# Designing a nanobody against a DUF4176 domain-containing protein

The target is a DUF4176 domain-containing protein from Allobaculum stercoricanis: MKDFLPLGTIVTLKGGSKRVMIVGRLQQETNNQMIYDYSAVCWPEGMIDSKQVYLFNHEDLAMIWFIGYQDQEEFEVRASLERECSKLNRQSTSL

The starting nanobody, numbered sequentially along its chain: DVQLVESGGGLVQPGGSLRLSCAASESNFSRYFMAWYRQGPGEQRELVAVIDSRGITYYADSVKGRFTISRDNAKNMVYLLMSNLRPEDTAVYYCNRLSGGPWGQGTQVTVSS

In silico complex, binder last:
């Protein structure tokens, strides 16, 4: 079971060097039923275009550059996301 | 007022080893991602290693295979085992549960022949 990165965490993805900042977790793509662990925007540019969002899974991470803010509220959401992710993985196959 | 206290630094020859320790305040320690950072002379602080609440680890490329982060949730401790040390590892090392601070005093590691 994976531990979701906090919002605001800055990472690079396998196969690339551009840093991205996580802005969403357990995100469903609007055009299909695909669910991704994360949505992110370019670092440091941010959300330049409302449609310019990276979607990726935890397995796609290469390096963490900055850990986002953590507190009790974030811990509770993180735990809830992990439970929801476990339910989805047991009931469906993601690509 | 208990905060983050780093220790275990020192002067060591290239190829040597050191184990850094971080004592953290008692509440909610087991739920935090914890990290080690370092800051060399005239440089910005950089992330070195991360350990999540379940013990999964992540490393900067420059230290992979040489450094190991670990935690003891019962003792509220984080450790950094540094092996095969190089002069470029010379820095003040900090642990932190928050990426933005507040920072402790850190512990100096100097790798010099």
């Amino acid at each position: 079971m994976k531990d979701f990165l906090p919002l605001g965490t800055i990472v690079t993805l396998k196969g690339g060097s551009k840093r991205v900042m996580i802005v969403g977790r357990l995100q469903q793509e609007t055009n299909n039923q695909m669910i991704y662990d994360y949505s992110a925007v370019c670092w440091p540019e941010g959300m330049i275009d409302s449609k310019q969002v990276y979607l990726f899974n935890h397995e796609d991470l290469a390096m963490i550059w900055f850990i986002g803010y953590q507190d009790q509220e974030e811990f509770e959401v993180r735990a809830s996301l992990e439970r929801e992710c476990s339910k989805l993985n047991r009931q469906s196959t993601s690509l | 007022d208990v905060q983050l206290v780093e220790s275990g630094g020192g002067l060591v020859q290239p190829g040597g080893s050191l184990r850094l320790s971080c004592a953290a305040s008692e509440s909610n320690f087991s739920r935090y991602f914890m990290a080690w950072y370092r800051q060399g002379p005239g440089e910005q602080r950089e992330l070195v290693a991360v350990i999540d609440s379940r013990g999964i680890t992540y490393y900067a490329d420059s230290v992979k295979g040489r450094f190991t982060i670990s935690r003891d949730n019962a003792k509220n401790m984080v450790y950094l085992l540094m092996s095969n040390l190089r002069p470029e590892d010379t820095a003040v090392y900090y642990c932190n549960r928050l990426s933005g601070g507040p920072w402790g005093q850190g512990t100096q590691v100097t790798v010099s022949s």

All structures here, and all verdicts on whether a change helps or harms binding, are computed rather than measured.

## Across the three CDR loops

Binder Y58, in CDR2, hydrogen-bonds to target H58 and rests against target I64. What does Y58H do to binding?

Prediction: It leaves binding about unchanged, so the starting design remains the incumbent, the best so far. Histidine keeps the I64 contact but loses the hydrogen bond, which therefore seems dispensable.

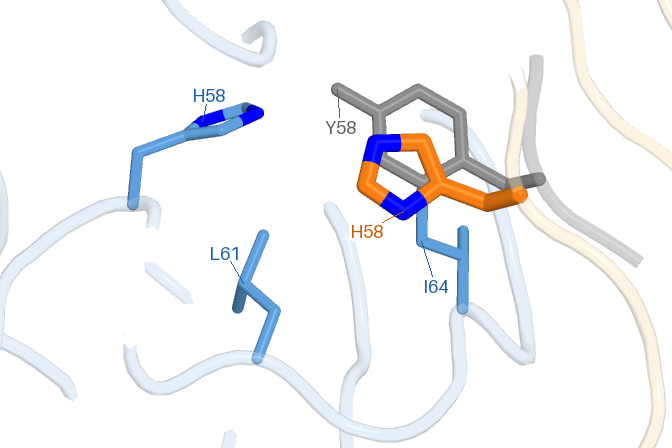
Y58H near target H58, L61 and I64, with the old side chain gray, the new one orange and target residues blue. Throughout, dashed lines are the polar contacts of just the one model drawn; the text goes by what most predictions agree on, which may be fewer bonds.

Binder L98, in CDR3, lies against target Y69. Would L98N hurt how the binder sticks?

Prediction: No, it should help greatly, and this mutant becomes the incumbent. Asparagine only grazes target residues I67 to Q70, so its contacts do not explain the gain.

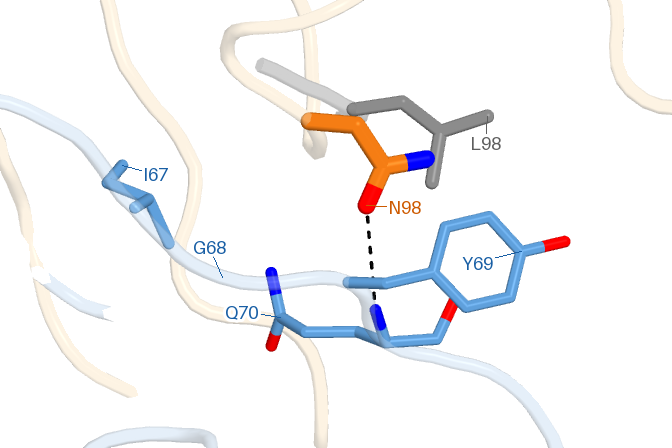
L98N beside target I67, G68, Y69 and Q70.

In CDR1, R31 touches target F75 and hydrogen-bonds through its backbone to the like-charged R78, while Y32 meets target Q70 and F75. CDR2's D52 sits against target D3. Do R31Y, Y32W and D52H together tighten or loosen the complex?

Prediction: They loosen it, and the incumbent stays. Both like-charge pairings disappear and W32 reaches target D71, but binder N28 loses target Q72 and F75, and binder S53 loses its backbone bond to D3. The bulkier rings may displace their neighbors.

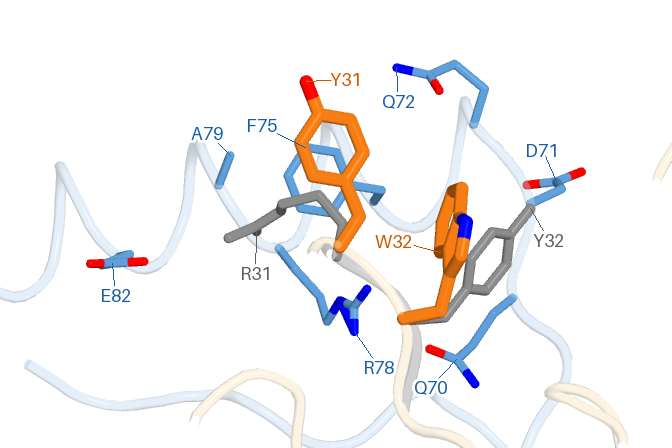
R31Y and Y32W near target Q70, D71, F75 and R78.

CDR3's S99 touches target F66 and hydrogen-bonds to the backbone of I67. Where does the S99G mutant land relative to the incumbent?

Prediction: On par, and it is not kept. Glycine loses the bond and hardly reaches F66, suggesting that the serine side chain adds little.

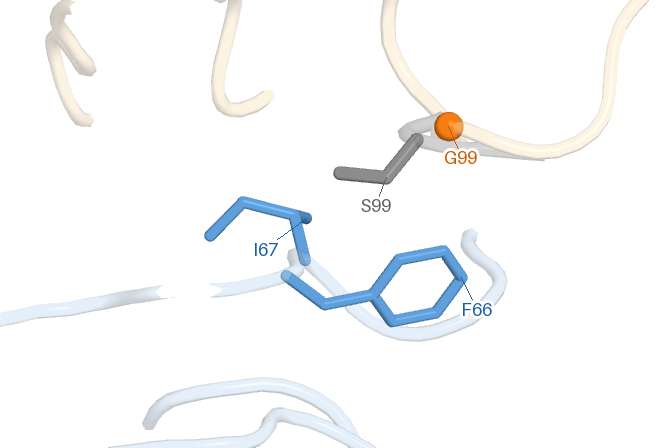
S99G beside target F66 and I67.

Binder R31 meets target F75 and R78, N98 skims the target's I67 to Q70 loop, and S99 contacts target F66 and I67. What do R31D, N98L and S99G do to binding?

Prediction: They impair it severely and are discarded. No reliable binding arrangement emerges. Undoing the helpful L98N is a plausible cause, though the acid at position 31 may contribute.

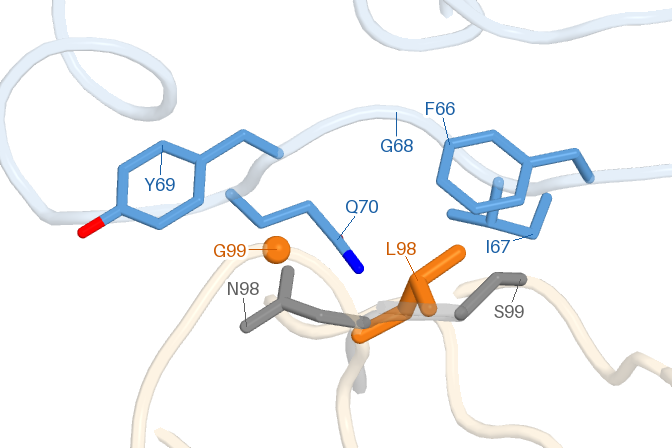
N98L and S99G beside target residues F66 to Q70.

## CDR2 opposite target I64 and I67

Binder V50 nestles against target I67. Would V50R hurt binding?

Prediction: Yes, badly, so valine stays. The mutant cannot be placed on the target with confidence. A long, charged side chain probably fits poorly against this hydrophobic patch.

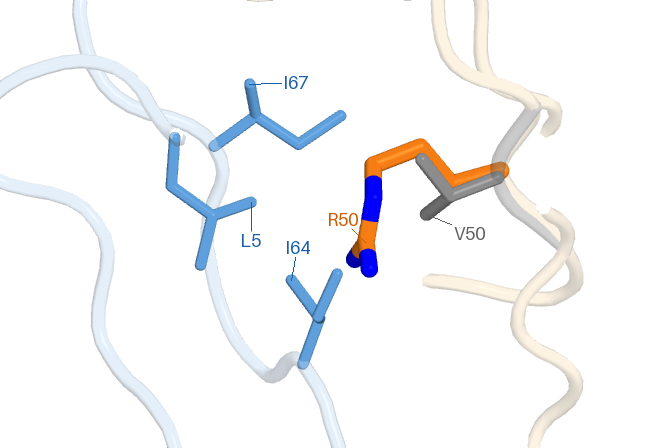
V50R, overlaid on the earlier design's pose, near target L5, I64 and I67.

Binder Y58 still contacts target H58 and I64. Does Y58G tighten or loosen the modelled complex?

Prediction: It loosens it greatly and is dropped. Glycine makes no lasting target contact, and binder R54 loses target M1. Since histidine was tolerated, a ring covering I64 likely matters more than the hydrogen bond.

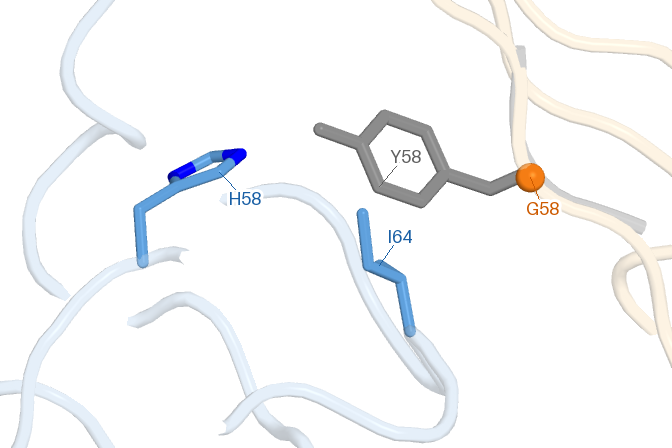
Y58G near target H58 and I64.

## Position 33 of CDR1

Binder F33 sits among target D3, L5, P6, Q70 and R78, with its backbone hydrogen-bonded to Q70. Where does F33N land relative to the incumbent?

Prediction: Far below it, and the incumbent stands. The model finds no dependable placement, perhaps because a small polar amide cannot supply the nonpolar contact with L5 and P6.

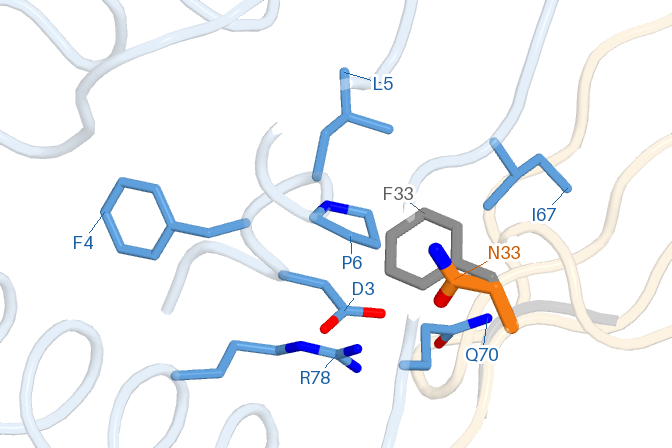
F33N, overlaid on the earlier design's pose, among target D3, L5, P6, Q70 and R78.

With F33 in that same pocket, CDR3's S99 contacts target F66 and I67, and G100 brushes F66. What do F33D, S99I and G100Y do to binding?

Prediction: They impair it severely, and none is kept. The complex has no trustworthy structure. An acid at position 33 may be ill suited, much like asparagine, but the CDR3 changes could share the blame.

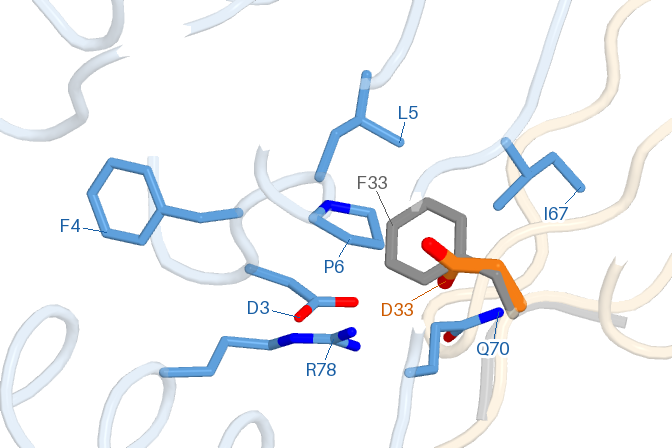
F33D among target D3, L5, P6, Q70 and R78.

Would F33I, replacing the ring that meets target D3, L5, P6, Q70 and R78, hurt binding?

Prediction: No, it should help greatly, and it joins L98N in the incumbent. Isoleucine keeps all those contacts. Binder R31 and D52 gain hydrogen bonds to the backbones of target F75 and D3, respectively, and binder R54 gains a salt bridge to D3. A smaller hydrophobic side chain may let the neighboring loops settle closer.

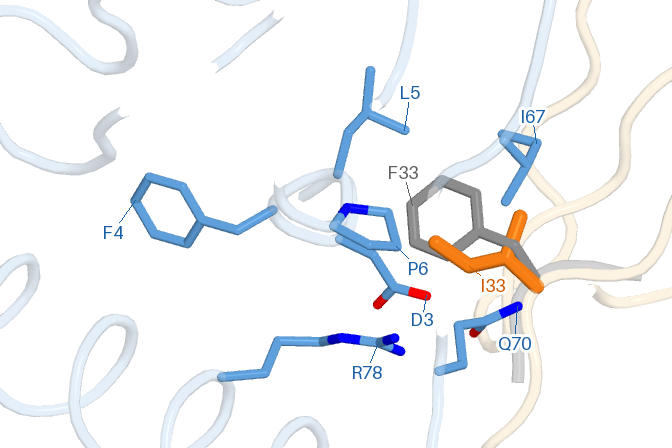
F33I among target D3, L5, P6, Q70 and R78.

## Facing the target's N terminus and helix

In CDR2, S53 hydrogen-bonds to target D3, R54 contacts target M1 and forms salt bridges with D3 and E82, and Y59 grazes target M63. Do S53W, R54Q and Y59S tighten or loosen the complex?

Prediction: They loosen it greatly and are set aside. W53 spreads over target D3, F4, L5 and H58, but S53's hydrogen bonds and R54's salt bridges vanish, and binder D52 loses D3. The added bulk apparently cannot replace that polar network.

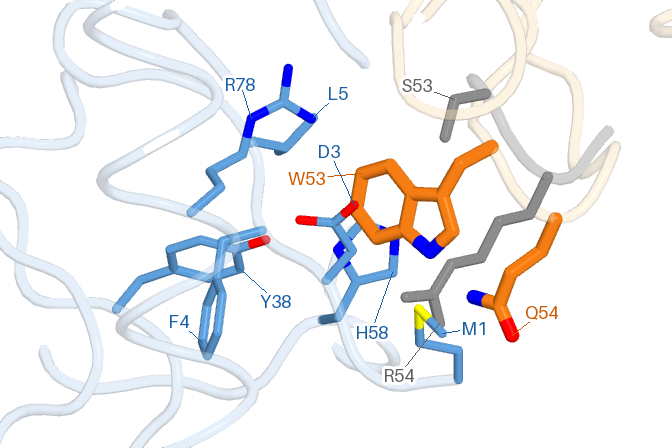
S53W and R54Q near target M1, D3, F4, L5 and H58.

Binder R31 leans on target F75, hydrogen-bonds to its backbone, and makes a backbone bond of its own to R78. Where does the R31Q mutant land?

Prediction: Level with the incumbent, which stays. Glutamine loses the bond to F75 but keeps the other contacts, so the positive charge looks unnecessary.

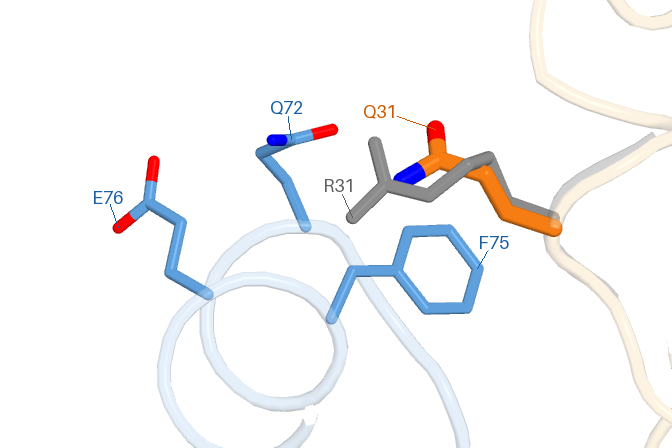
R31Q near target Q72, F75 and E76.

Binder D52 touches target D3 and hydrogen-bonds to its backbone, despite their like charges. What does D52N do to binding?

Prediction: It impairs binding severely, so aspartate stays. Asparagine still touches D3, but the hydrogen bond goes, along with binder R54's salt bridge to D3 and binder I56's contact with target K2. Aspartate may organize this loop, outweighing any repulsion.

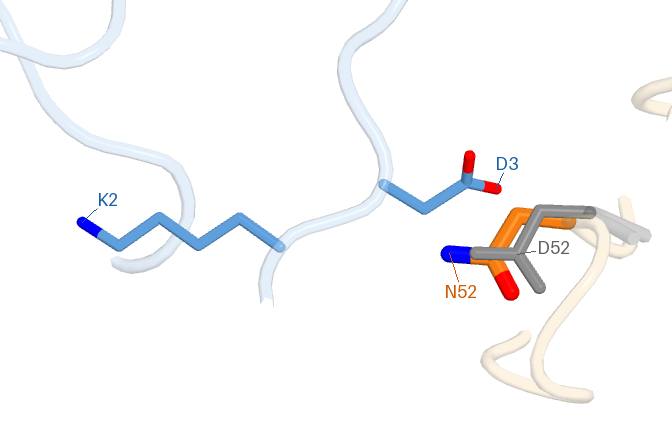
D52N beside target K2 and D3.

Binder R31 meets target F75 and R78, CDR2's I56 rests on target K2, and S99 now bonds through its backbone to target Y69. Would R31Q, I56H and S99N hurt binding?

Prediction: No, they should help, and all three enter the incumbent. Q31 again loses the bond to F75, while H56 and N99 keep their predecessors' contacts, leaving the gain unexplained. R31Q alone was neutral, which points to the other changes or to the combination.

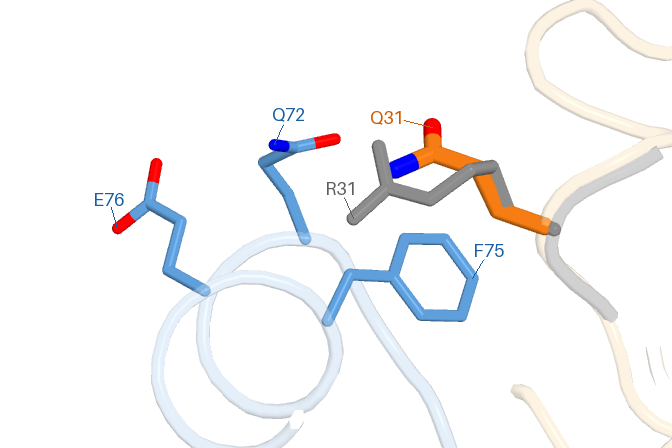
R31Q near target Q72, F75 and E76.

## CDR2 with its neighboring loops

Binder Y32 touches target Q70 and F75, R54 forms salt bridges with target D3 and E82, and Y58 covers target I64. Do Y32L, R54N and Y58F tighten or loosen the complex?

Prediction: They loosen it greatly and are not kept. L32 and F58 preserve the old packing, and F58 adds target L61, but N54 trades the salt bridges for hydrogen bonds to target M1 and D3. The lost charge is a plausible cause, though it was not tested alone.

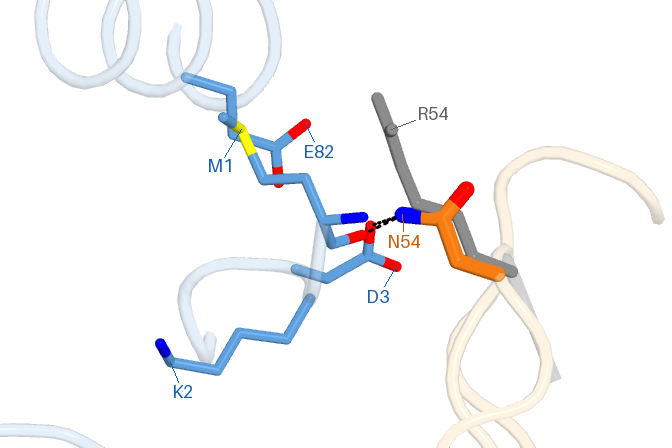
R54N near target M1, K2, D3 and E82.

Binder S53 hydrogen-bonds to target D3, and Y58 covers target I64. N98 now touches target F66 and hydrogen-bonds to the backbones of I67 and Q70. Where does a mutant carrying S53L, Y58N and N98D land?

Prediction: Far below the incumbent, which stands. N58 gains bonds to the backbones of target A62 and I64, but L53 loses the side-chain bond to D3 and D98 merely touches I67. Aspartate's side chain cannot donate a hydrogen bond as asparagine's does, which may account for part of the loss.

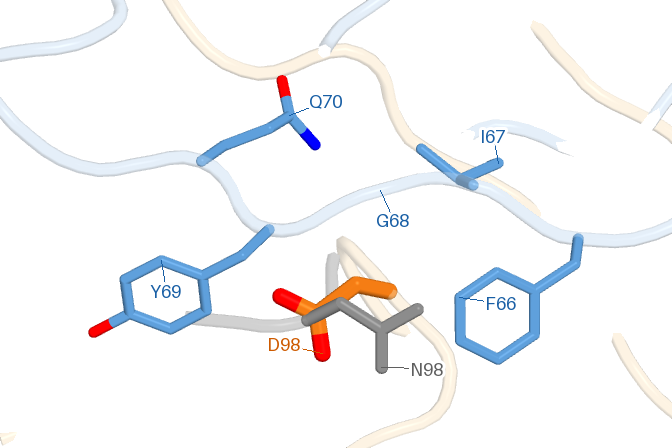
N98D beside target residues F66 to Q70.

## The resulting complex

The best design carries R31Q, F33I, I56H, L98N and S99N. It has a confidently modelled interface and is predicted to bind far better than the start.

Its sequence is: DVQLVESGGGLVQPGGSLRLSCAASESNFSQYIMAWYRQGPGEQRELVAVIDSRGHTYYADSVKGRFTISRDNAKNMVYLLMSNLRPEDTAVYYCNRNNGGPWGQGTQVTVSS

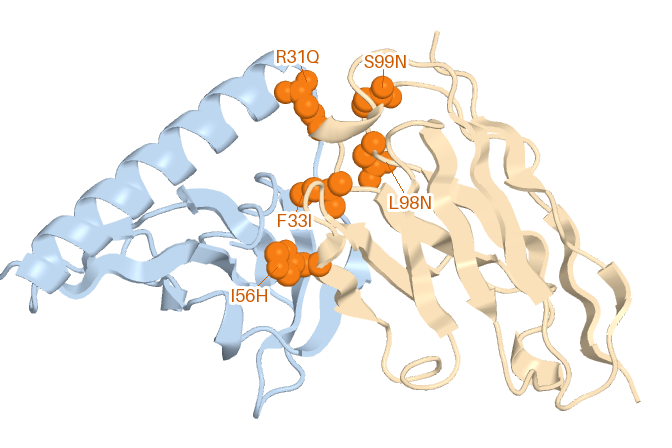
The whole final complex, with the target pale blue, the binder pale orange and side chains that differ from the start as orange spheres.

## What this target wants

The predictions favor a hydrophobic side chain at binder position 33, against target L5 and P6, with isoleucine well ahead of phenylalanine. They also favor a small nonpolar residue at 50, facing target I64 and I67, and a ring at 58 over I64. At 98, asparagine beats leucine and ultimately bonds to the backbone of the target's I67 to Q70 loop.

Around target D3 and E82, they favor keeping the binder's polar D52, S53 and R54, although only D52 was tested alone. Positions 31 and 99 appear more forgiving, and histidine at 56 helped only as part of a group, as far as these mutants show.

The predictions argue against polar residues at 33, arginine at 50, glycine at 58 and removing the charge at 52, even though that charge sits beside a target acid.